The site to be covered poses a problem of mixed chemistry: arginines and glutamates share a surface with polar side chains, accessible backbone groups and a few hydrophobic patches, so a binder has to accommodate both signs of charge while fitting against helices and loops. The target is an HTH gntR-type domain-containing protein from Bacillota, possibly just one domain of it, and the binder is an antibody Fv.

Target sequence: MIISINEMSEIPIYQQIRNQIVQGISDGRLSPGEQLPTVRGLAEEIGINSMTVNKAYSLLKQEGYIFADRRSGARVRKEFAVTKGLSEKSKELLQQIISEAKVSGMTKEEFFEICGKLYE

Starting design: VH: QVQLQESGPGLVKPSETLSLTCTVSGGFTSKGRYSWVRQPPGKGLEWIGYIFARGNTSYNPSLKSRLTISVDMSKSQFSLTLSSATAADTAVYYCARFLYGGRDIESNYWGQGTLVTVSS VL: DIVMTQSPLSLPVTPGEPASISCRSSQSLEDIDGDYVLAWYLQKPGQSPQLLIYLADNRASGVPDRFSGSGSGTDFTLKISRVEAEDVGVYYCMQDFQDPHTFGQGTRLEIK

Predicted starting complex, target first:
């Protein structure tokens, strides 16, 4: 698994890890049911504190992207029934993006075209 | 075969800097943690800290204000400095490398240890 | 910091008999993988520490079957089913679940 850490970013490292795993799931680089590296294995591979990886995995489990226990380790869930559309937090962020687009003079059609390309 | 060897002065005067180097024979890897552990005579083991090959460190908070761990990939070495030495820093100092592969340990190597005495 | 408490601190044994060493952590050592991130080390007289058990119950390579680890949460045990003379030394538990890594006080195993 390839994870890139930007220590100069304002985004916490655990959030960067979480975001990249979600993106990997969405773009098919991580398949349903796929085994993730162990917390210690990933931490050693990318050279960060293992508690940072543990926090990222805990967040992914809480959000319903992965399943984790001693028997199976950490795995991408096969079904994402916990996702009933966007979370309330995600809807708020989307509204913020839409507001920025409107202020810049972007039309609805232009915004939808961008969304369509990103969705692919 | 990987071997670790500590080197540095065995006698340090109070208030001066304690300095040790660990040479890793048989290949320095970009993975794993390169650690320092010490043991005062007749006492237990105390973790000092570690460094990853990419330069990230973690230090024991009790030593952090005086402690620097560094790595030189080109020389296959990592080093320890502890400023403002006191008699409490008298100990056998061990360097070690741990590398995990998933749930299994791929390697666990320790140096032989070197006694550093802090005395007038 | 996670405090690791060992008992007993001194353990005289008769060769061929079992021995048991307890280690308690001040908080759970369970990570999200469900692993208990606890190791057992033996330091024989005049030697560097040697890994016996990792992740609470996995024997390191080359460690005899008479050594076993068990436990969960905050309570962990190292057992030696039949003590041999070569088992003399100081046994340490250590957590590397979080920084700083911390050791127990050590248990000195001696032959009666």
């Amino acid at each position: 698994m390839i994870i890139s850490i930007n220590e100069m970013s304002e985004i916490p490292i655990y959030q960067q890890i979480r975001n990249q795993i979600v993106q990997g799931i969405s773009d098919g680089r991580l398949s349903p049911g796929e085994q993730l590296p162990t917390v210690r294995g990933l931490a050693e591979e990318i050279g960060i504190n293992s508690m940072t990886v543990n926090k990222a995995y805990s967040l992914l489990k809480q959000e319903g992207y992965i399943f984790a226990d001693r028997r199976s380790g950490a795995r991408v869930r096969k079904e994402f029934a916990v996702t009933k559309g966007l979370s309330e937090k995600s809807k708020e962020l989307l509204q913020q993006i839409i507001s920025e687009a409107k202020v810049s003079g972007m039309t609805k059609e232009e915004f939808f075209e961008i969304c369509g390309k990103l969705y692919e | 075969q990987v071997q670790l060897q500590e080197s540095g002065p065995g006698l340090v005067k109070p208030s001066e800097t304690l300095s040790l180097t660990c040479t890793v024979s048989g290949g320095f890897t970009s993975k794993g943690r390169y650690s320092w552990v010490r043991q005062p005579p007749g006492k237990g083991l105390e973790w000092i800290g570690y460094i990853f090959a990419r330069g990230n460190t973690s230090y024991n908070p009790s030593l952090k204000s005086r402690l620097t761990i560094s790595v030189d990939m080109s020389k296959s070495q990592f080093s320890l400095t502890l400023s403002s030495a006191t008699a409490a820093d008298t100990a056998v100092y061990y360097c070690a490398r741990f590398l995990y592969g998933g749930r299994d340990i791929e390697s666990n190597y320790w140096g032989q240890g070197t006694l550093v005495t802090v005395s007038s | 910091d996670i405090v690791m408490t060992q008992s007993p601190l001194s353990l005289p044994v008769t060769p061929g008999e079992p021995a048991s060493i307890s280690c308690r952590s001040s908080q759970s050592l369970e990570d999200i993988d469900g692993d208990y991130v606890l190791a057992w080390y033996l330091q024989k007289p005049g030697q560097s520490p040697q890994l016996l058990i990792y992740l609470a119950d996995n024997r390191a390579s080359g460690v005899p079957d008479r050594f076993s680890g068990s436990g969960s949460g905050t309570d962990f045990t190292l057992k030696i089913s039949r003590v041999e003379a070569e088992d003399v030394g100081v046994y340490y538990c250590m957590q590397d679940f979080q920084d700083p890594h911390t050791f127990g006080q050590g248990t000195r195993l001696e032959i009666k």

Every structure and binding effect described here is computed, not measured. Numbering is sequential along each chain; binder residues are marked VH or VL, and all others belong to the target.

Were the starting design to take on VH R103D + VL I32N + VL L55E, the predicted result would be essentially no change in binding. VL Asn32 adds hydrogen bonds to target Asn54 and Lys61. VH Asp103 removes a positive charge from beside Arg70 but gives up a hydrogen bond to its backbone, and VL Glu55 loses the leucine's packing against Arg40. Gains and losses may cancel. The starting design remains the parent, the best design so far, on which each candidate is built.

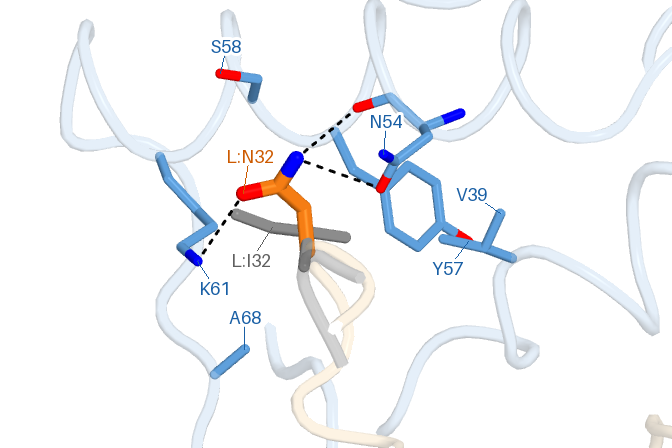
VL I32N among target Val39, Asn54, Tyr57, Ser58 and Lys61, with the old side chain gray, the new one orange and target residues blue. Each close-up shows one of several predicted models, with close polar atoms joined by dashes; the text counts only contacts that most of the models share.

For the VH Y100R candidate, the predicted affinity declines. VH Tyr100 rests against target Glu44 and hydrogen-bonds to it through the backbone. Arginine keeps that bond but lies against Arg40, where repulsion between the two positive charges is the likely cost. The mutation is dropped.

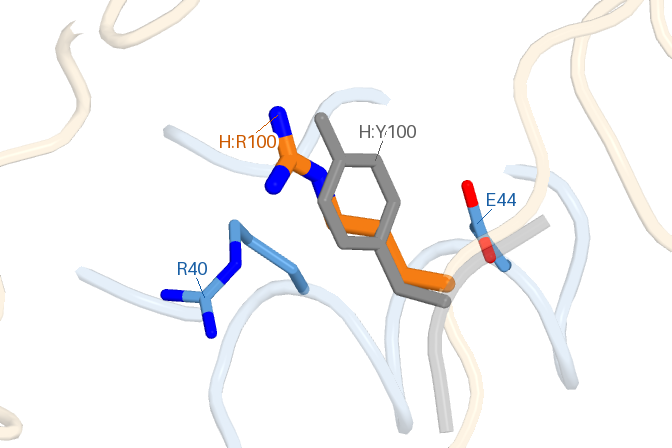
VH Y100R beside target Arg40 and Glu44.

Per the model, VH Y100H + VL I32R + VL D33M probably lowers affinity for the target by a large margin. In the parent, VH Tyr100 meets Glu44, VL Ile32 lies along Asn54, Tyr57 and Ser58, and VL Asp33 hydrogen-bonds to the Val39 backbone. The candidate cannot be placed reliably on the target, so its contacts are unknown and no single mutation can be blamed. The parent stands.

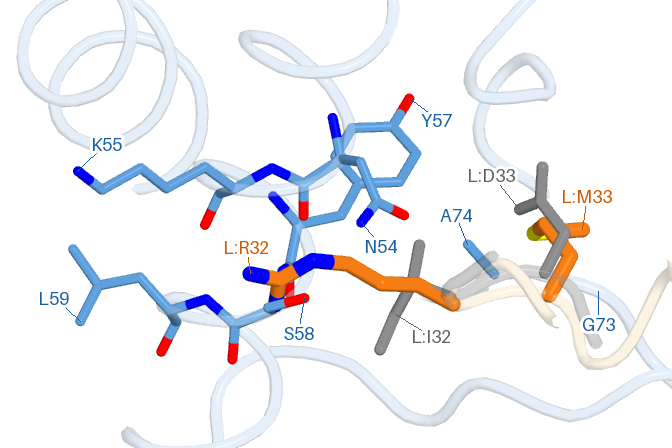
VL I32R + D33M overlaid on the parent's pose, near target Asn54, Tyr57, Ser58, Gly73 and Ala74.

Engineered into the parent, VH I105S is predicted to tighten binding. Neither side chain at this CDR-H3 position makes a lasting target contact, so the effect appears indirect. VH Glu106 gains a salt bridge with target Arg40, VH Arg103 no longer sits charge to charge with Arg70, and VH Arg33 trades its Glu44 salt bridge for a hydrogen bond to Ser50. The smaller residue may let the loop settle into a better pairing of charges. This candidate becomes the parent.

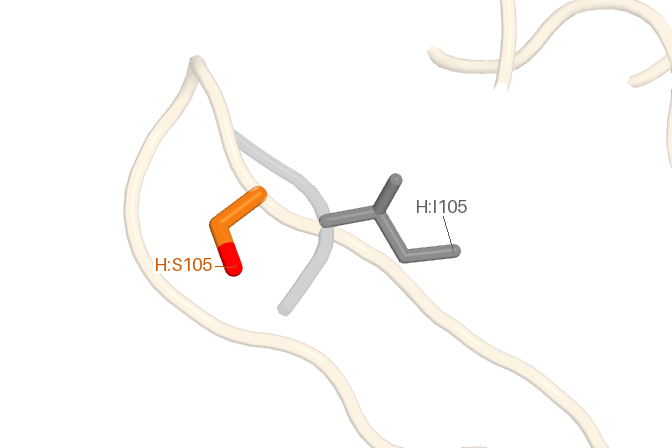
VH I105S, with no target residue near enough to draw.

Were the parent to take on VH L99Y + VL I32L, the expected result would be a large loss of binding. VH Tyr99 touches target Glu44 as leucine does, while VL Leu32 keeps its backbone hydrogen bond to Asn54 but stops packing against it. VH Arg33 also loses Ser50 and comes close to the like charge of Arg40. These modest shifts do not clearly explain so large a loss. Neither mutation is kept.

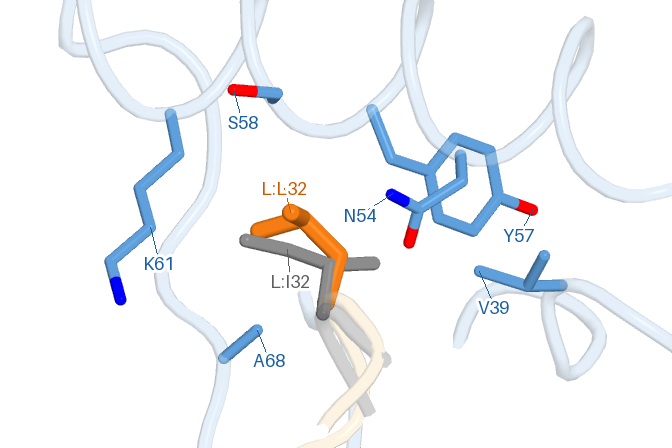
VL I32L with target Val39, Asn54, Tyr57, Ser58 and Lys61.

For the VL F97Y candidate, the computed affinity holds about steady. Either ring at this CDR-L3 position lies against target Met51, and the added hydroxyl finds no new partner. The parent keeps its phenylalanine.

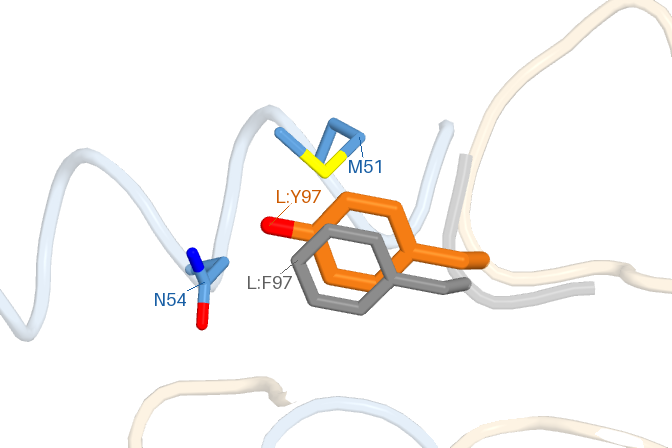
VL F97Y next to target Met51 and Asn54.

Per the model, VH G101D + R103P probably lowers affinity. In the parent, VH Gly101 grazes target Thr38, Gly41 and Glu44, and VH Arg103 brushes Thr38, Arg70 and Gly73; neither replacement holds a contact. VH Arg33 again leaves Ser50 and nears Arg40, and new contacts from VH Gly32 to Glu44 and VH Tyr100 to Gly41 apparently do not compensate. Proline may also restrict CDR-H3, though its effect is not isolated. Both mutations are set aside.

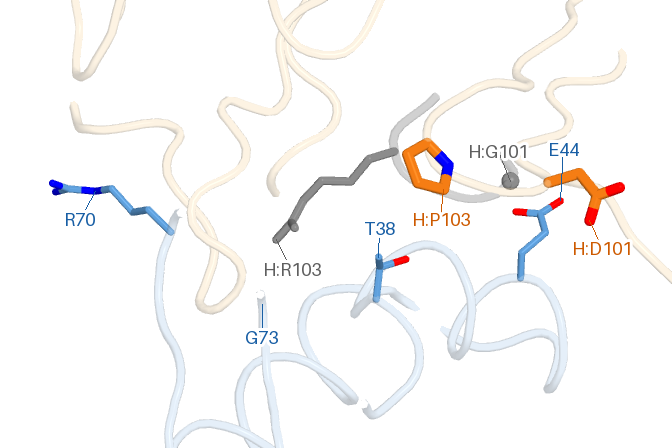
VH G101D + R103P with target Thr38, Glu44, Arg70 and Gly73.

Introduced into the parent, VH T29G roughly preserves modelled binding. Neither threonine nor glycine engages the target from this CDR-H1 position, and the parent is unchanged.

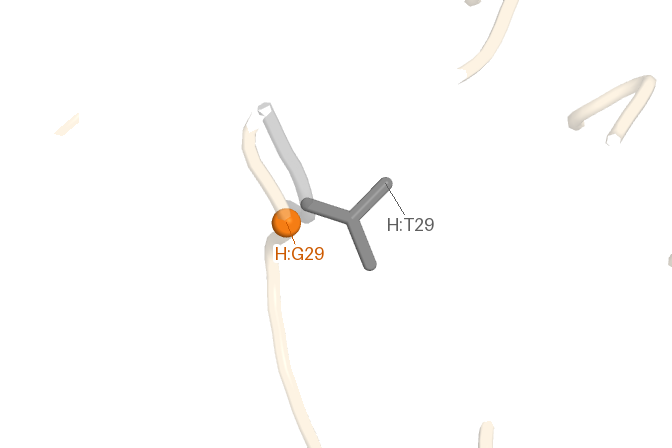
VH T29G, with no target residue within drawing range.

Were the binder to take on VH R33T, the predicted result would be a large loss of binding. VH Arg33 reaches from CDR-H1 to hydrogen-bond with target Ser50, whereas threonine, presumably too short, makes no stable contact. VL Ile32 also loses its packing against Asn54, and a new hydrogen bond from VH Tyr50 to Asn49 does not appear to make up the difference. The arginine stays.

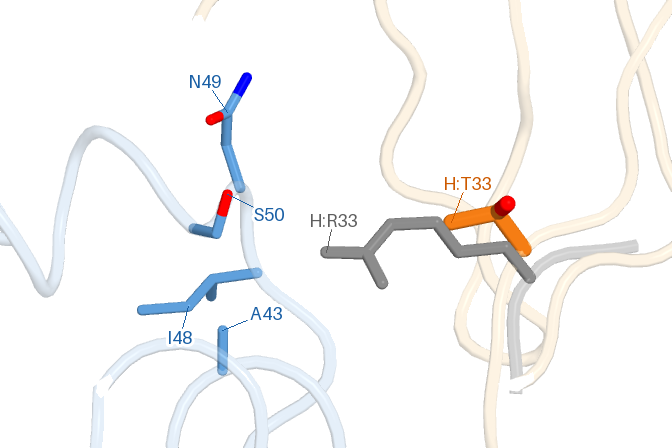
VH R33T near target Ala43, Ile48, Asn49 and Ser50.

For the VH G101E + VL I32S + VL D33A candidate, the predicted affinity improves. In CDR-L1, VL Ser32 retains the packing along target Asn54, Tyr57 and Ser58 and adds hydrogen bonds to Asn54 and, through its own backbone, Lys61. A small hydroxyl side chain plausibly suits this polar helix face. VL Ala33 gives up the aspartate's contacts with Thr38 and Val39 and sets its methyl against Tyr57.

VH Glu101 has no persistent partner. Elsewhere, VH Lys31 gains contact with Glu45 and VH Gly32 with the Glu44 backbone, while VH Arg33 leaves Ser50 and nears Arg40, VH Arg54 loses its bond to Ile46, and VL Val37 comes off Arg40. The credit cannot be divided, and all three mutations pass into the new parent.

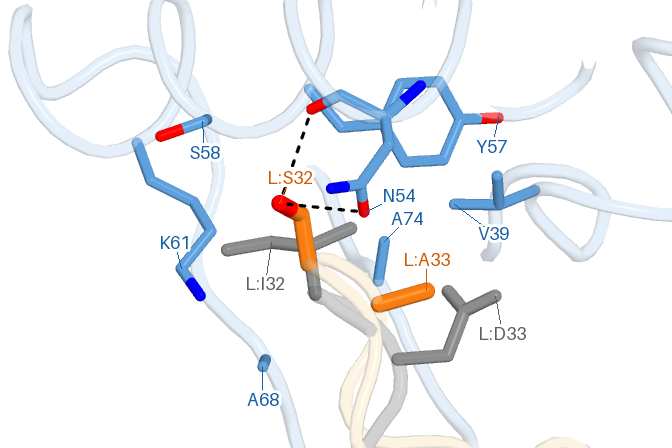
VL I32S + D33A among target Val39, Asn54, Tyr57, Ser58 and Lys61.

Per the model, VH L99V + Y100H probably boosts affinity. VH His100 keeps the tyrosine's packing against target Arg40 and its backbone hydrogen bond to Glu44, and adds a hydrogen bond to Thr38. VH Val99, like leucine, only skims Glu44. VH Arg54 regains the Ile46 backbone and VL Val37 regains Arg40, while CDR-H1 loses contacts with Glu44 and Glu45. A compact ring that both packs and hydrogen-bonds is a plausible explanation, though valine may contribute. Both mutations are carried forward.

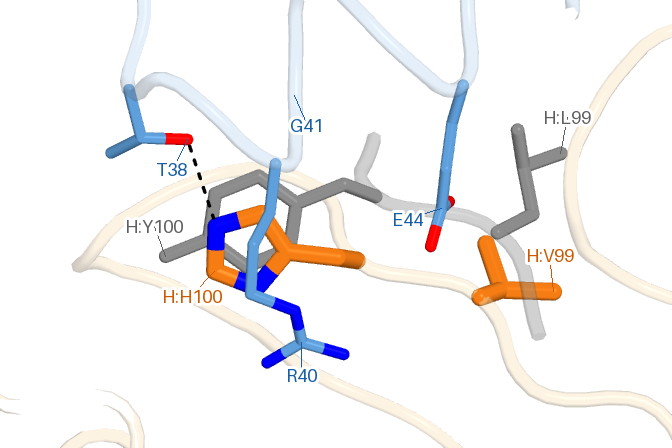
VH L99V + Y100H with target Thr38, Arg40, Gly41 and Glu44.

Engineered into this parent, VH R103L + VL A33T is predicted to loosen binding sharply. VH Leu103 lies against target Thr38 as arginine does, while VL Thr33 touches Ala68 instead of Tyr57. Over in CDR-H2, VH Arg54 loses its Glu7 salt bridge and its hydrogen bond to the Gly47 backbone, and VL Ser32 stops packing against Asn54. Such scattered losses suggest a shift in how the whole Fv sits. The parent is retained.

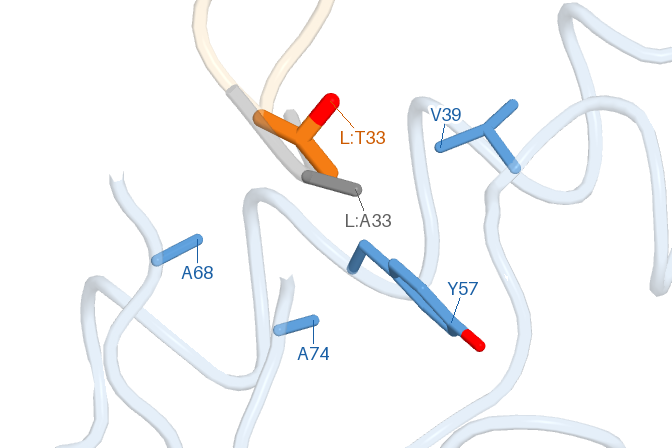
VL A33T with target Val39, Tyr57, Ala68 and Ala74.

Were the parent to take on VL S32L + A33S, the expected result would be a loss of binding. VL Leu32 still covers target Asn54, Tyr57 and Ser58, but of the serine's hydrogen bonds only the one from its backbone to Asn54 survives. VL Ser33 leaves Tyr57 for Thr38 and the Val39 backbone, much like the original aspartate. Either change could be responsible, and neither is kept.

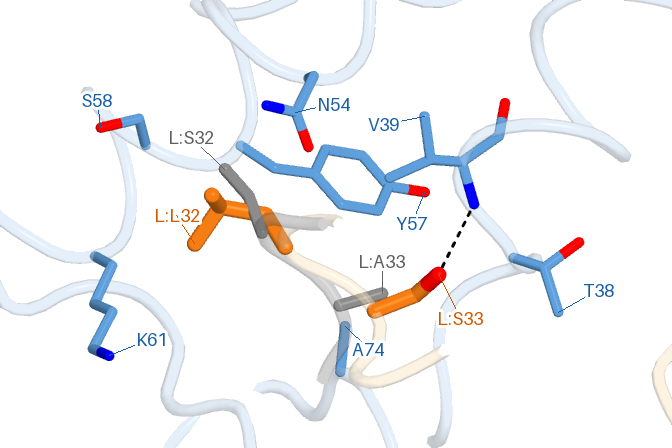
VL S32L + A33S among target Thr38, Val39, Asn54, Tyr57 and Lys61.

For the VL D99S candidate, the computed affinity is about unchanged. VL Asp99 in CDR-L3 hydrogen-bonds to target Asn49 and serine does not, which suggests that this bond adds little net stability. The parent stays as it is.

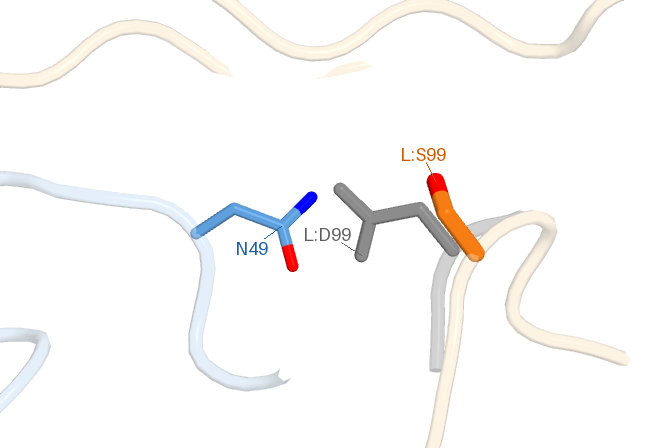
VL D99S beside target Asn49.

The best design overall carries VH L99V + Y100H + G101E + I105S and VL I32S + D33A. It is predicted to bind far better than the start, and its interface is modelled with confidence.

Final design: VH: QVQLQESGPGLVKPSETLSLTCTVSGGFTSKGRYSWVRQPPGKGLEWIGYIFARGNTSYNPSLKSRLTISVDMSKSQFSLTLSSATAADTAVYYCARFVHEGRDSESNYWGQGTLVTVSS VL: DIVMTQSPLSLPVTPGEPASISCRSSQSLEDSAGDYVLAWYLQKPGQSPQLLIYLADNRASGVPDRFSGSGSGTDFTLKISRVEAEDVGVYYCMQDFQDPHTFGQGTRLEIK

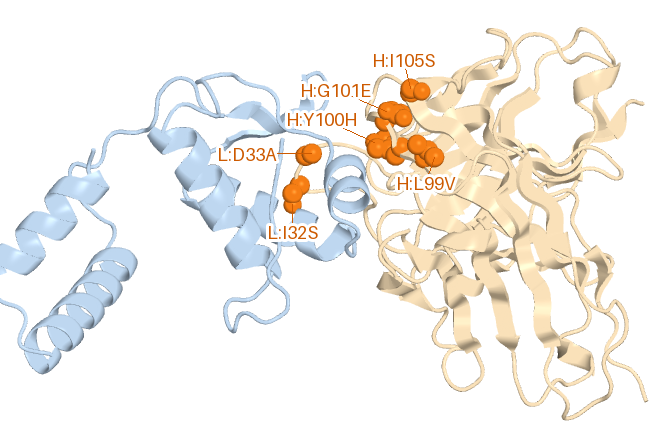
The whole final complex, with the target pale blue, the binder pale orange and side chains that differ from the start as orange spheres.

For this target, the predictions favor acidic partners for Arg40, supplied by VH Glu106 and VL Asp96, with a small polar residue at VH 105 apparently helping indirectly. They favor a ring at VH 100, where histidine also reaches Thr38, and the long arginine at VH 33, which in the final design engages Glu44 and Ser50 despite lying near Arg40. VH Phe52 and VH Arg54 hold the loop around Gly47, the latter also pairing with Glu7, though neither is tested by mutation. Against Met51, phenylalanine or tyrosine serves at VL 97.

Along the helix from Asn54 to Lys61, the favored pairing is a small hydrogen-bonding residue at VL 32 and alanine at VL 33. The clearest things to avoid are arginine at VH 100 and shortening VH Arg33 to threonine. Leucine or arginine at VL 32, methionine, threonine or serine at VL 33, and proline or leucine at VH 103 appear only in candidates predicted to bind more weakly, but always alongside other mutations, so those warnings are less certain.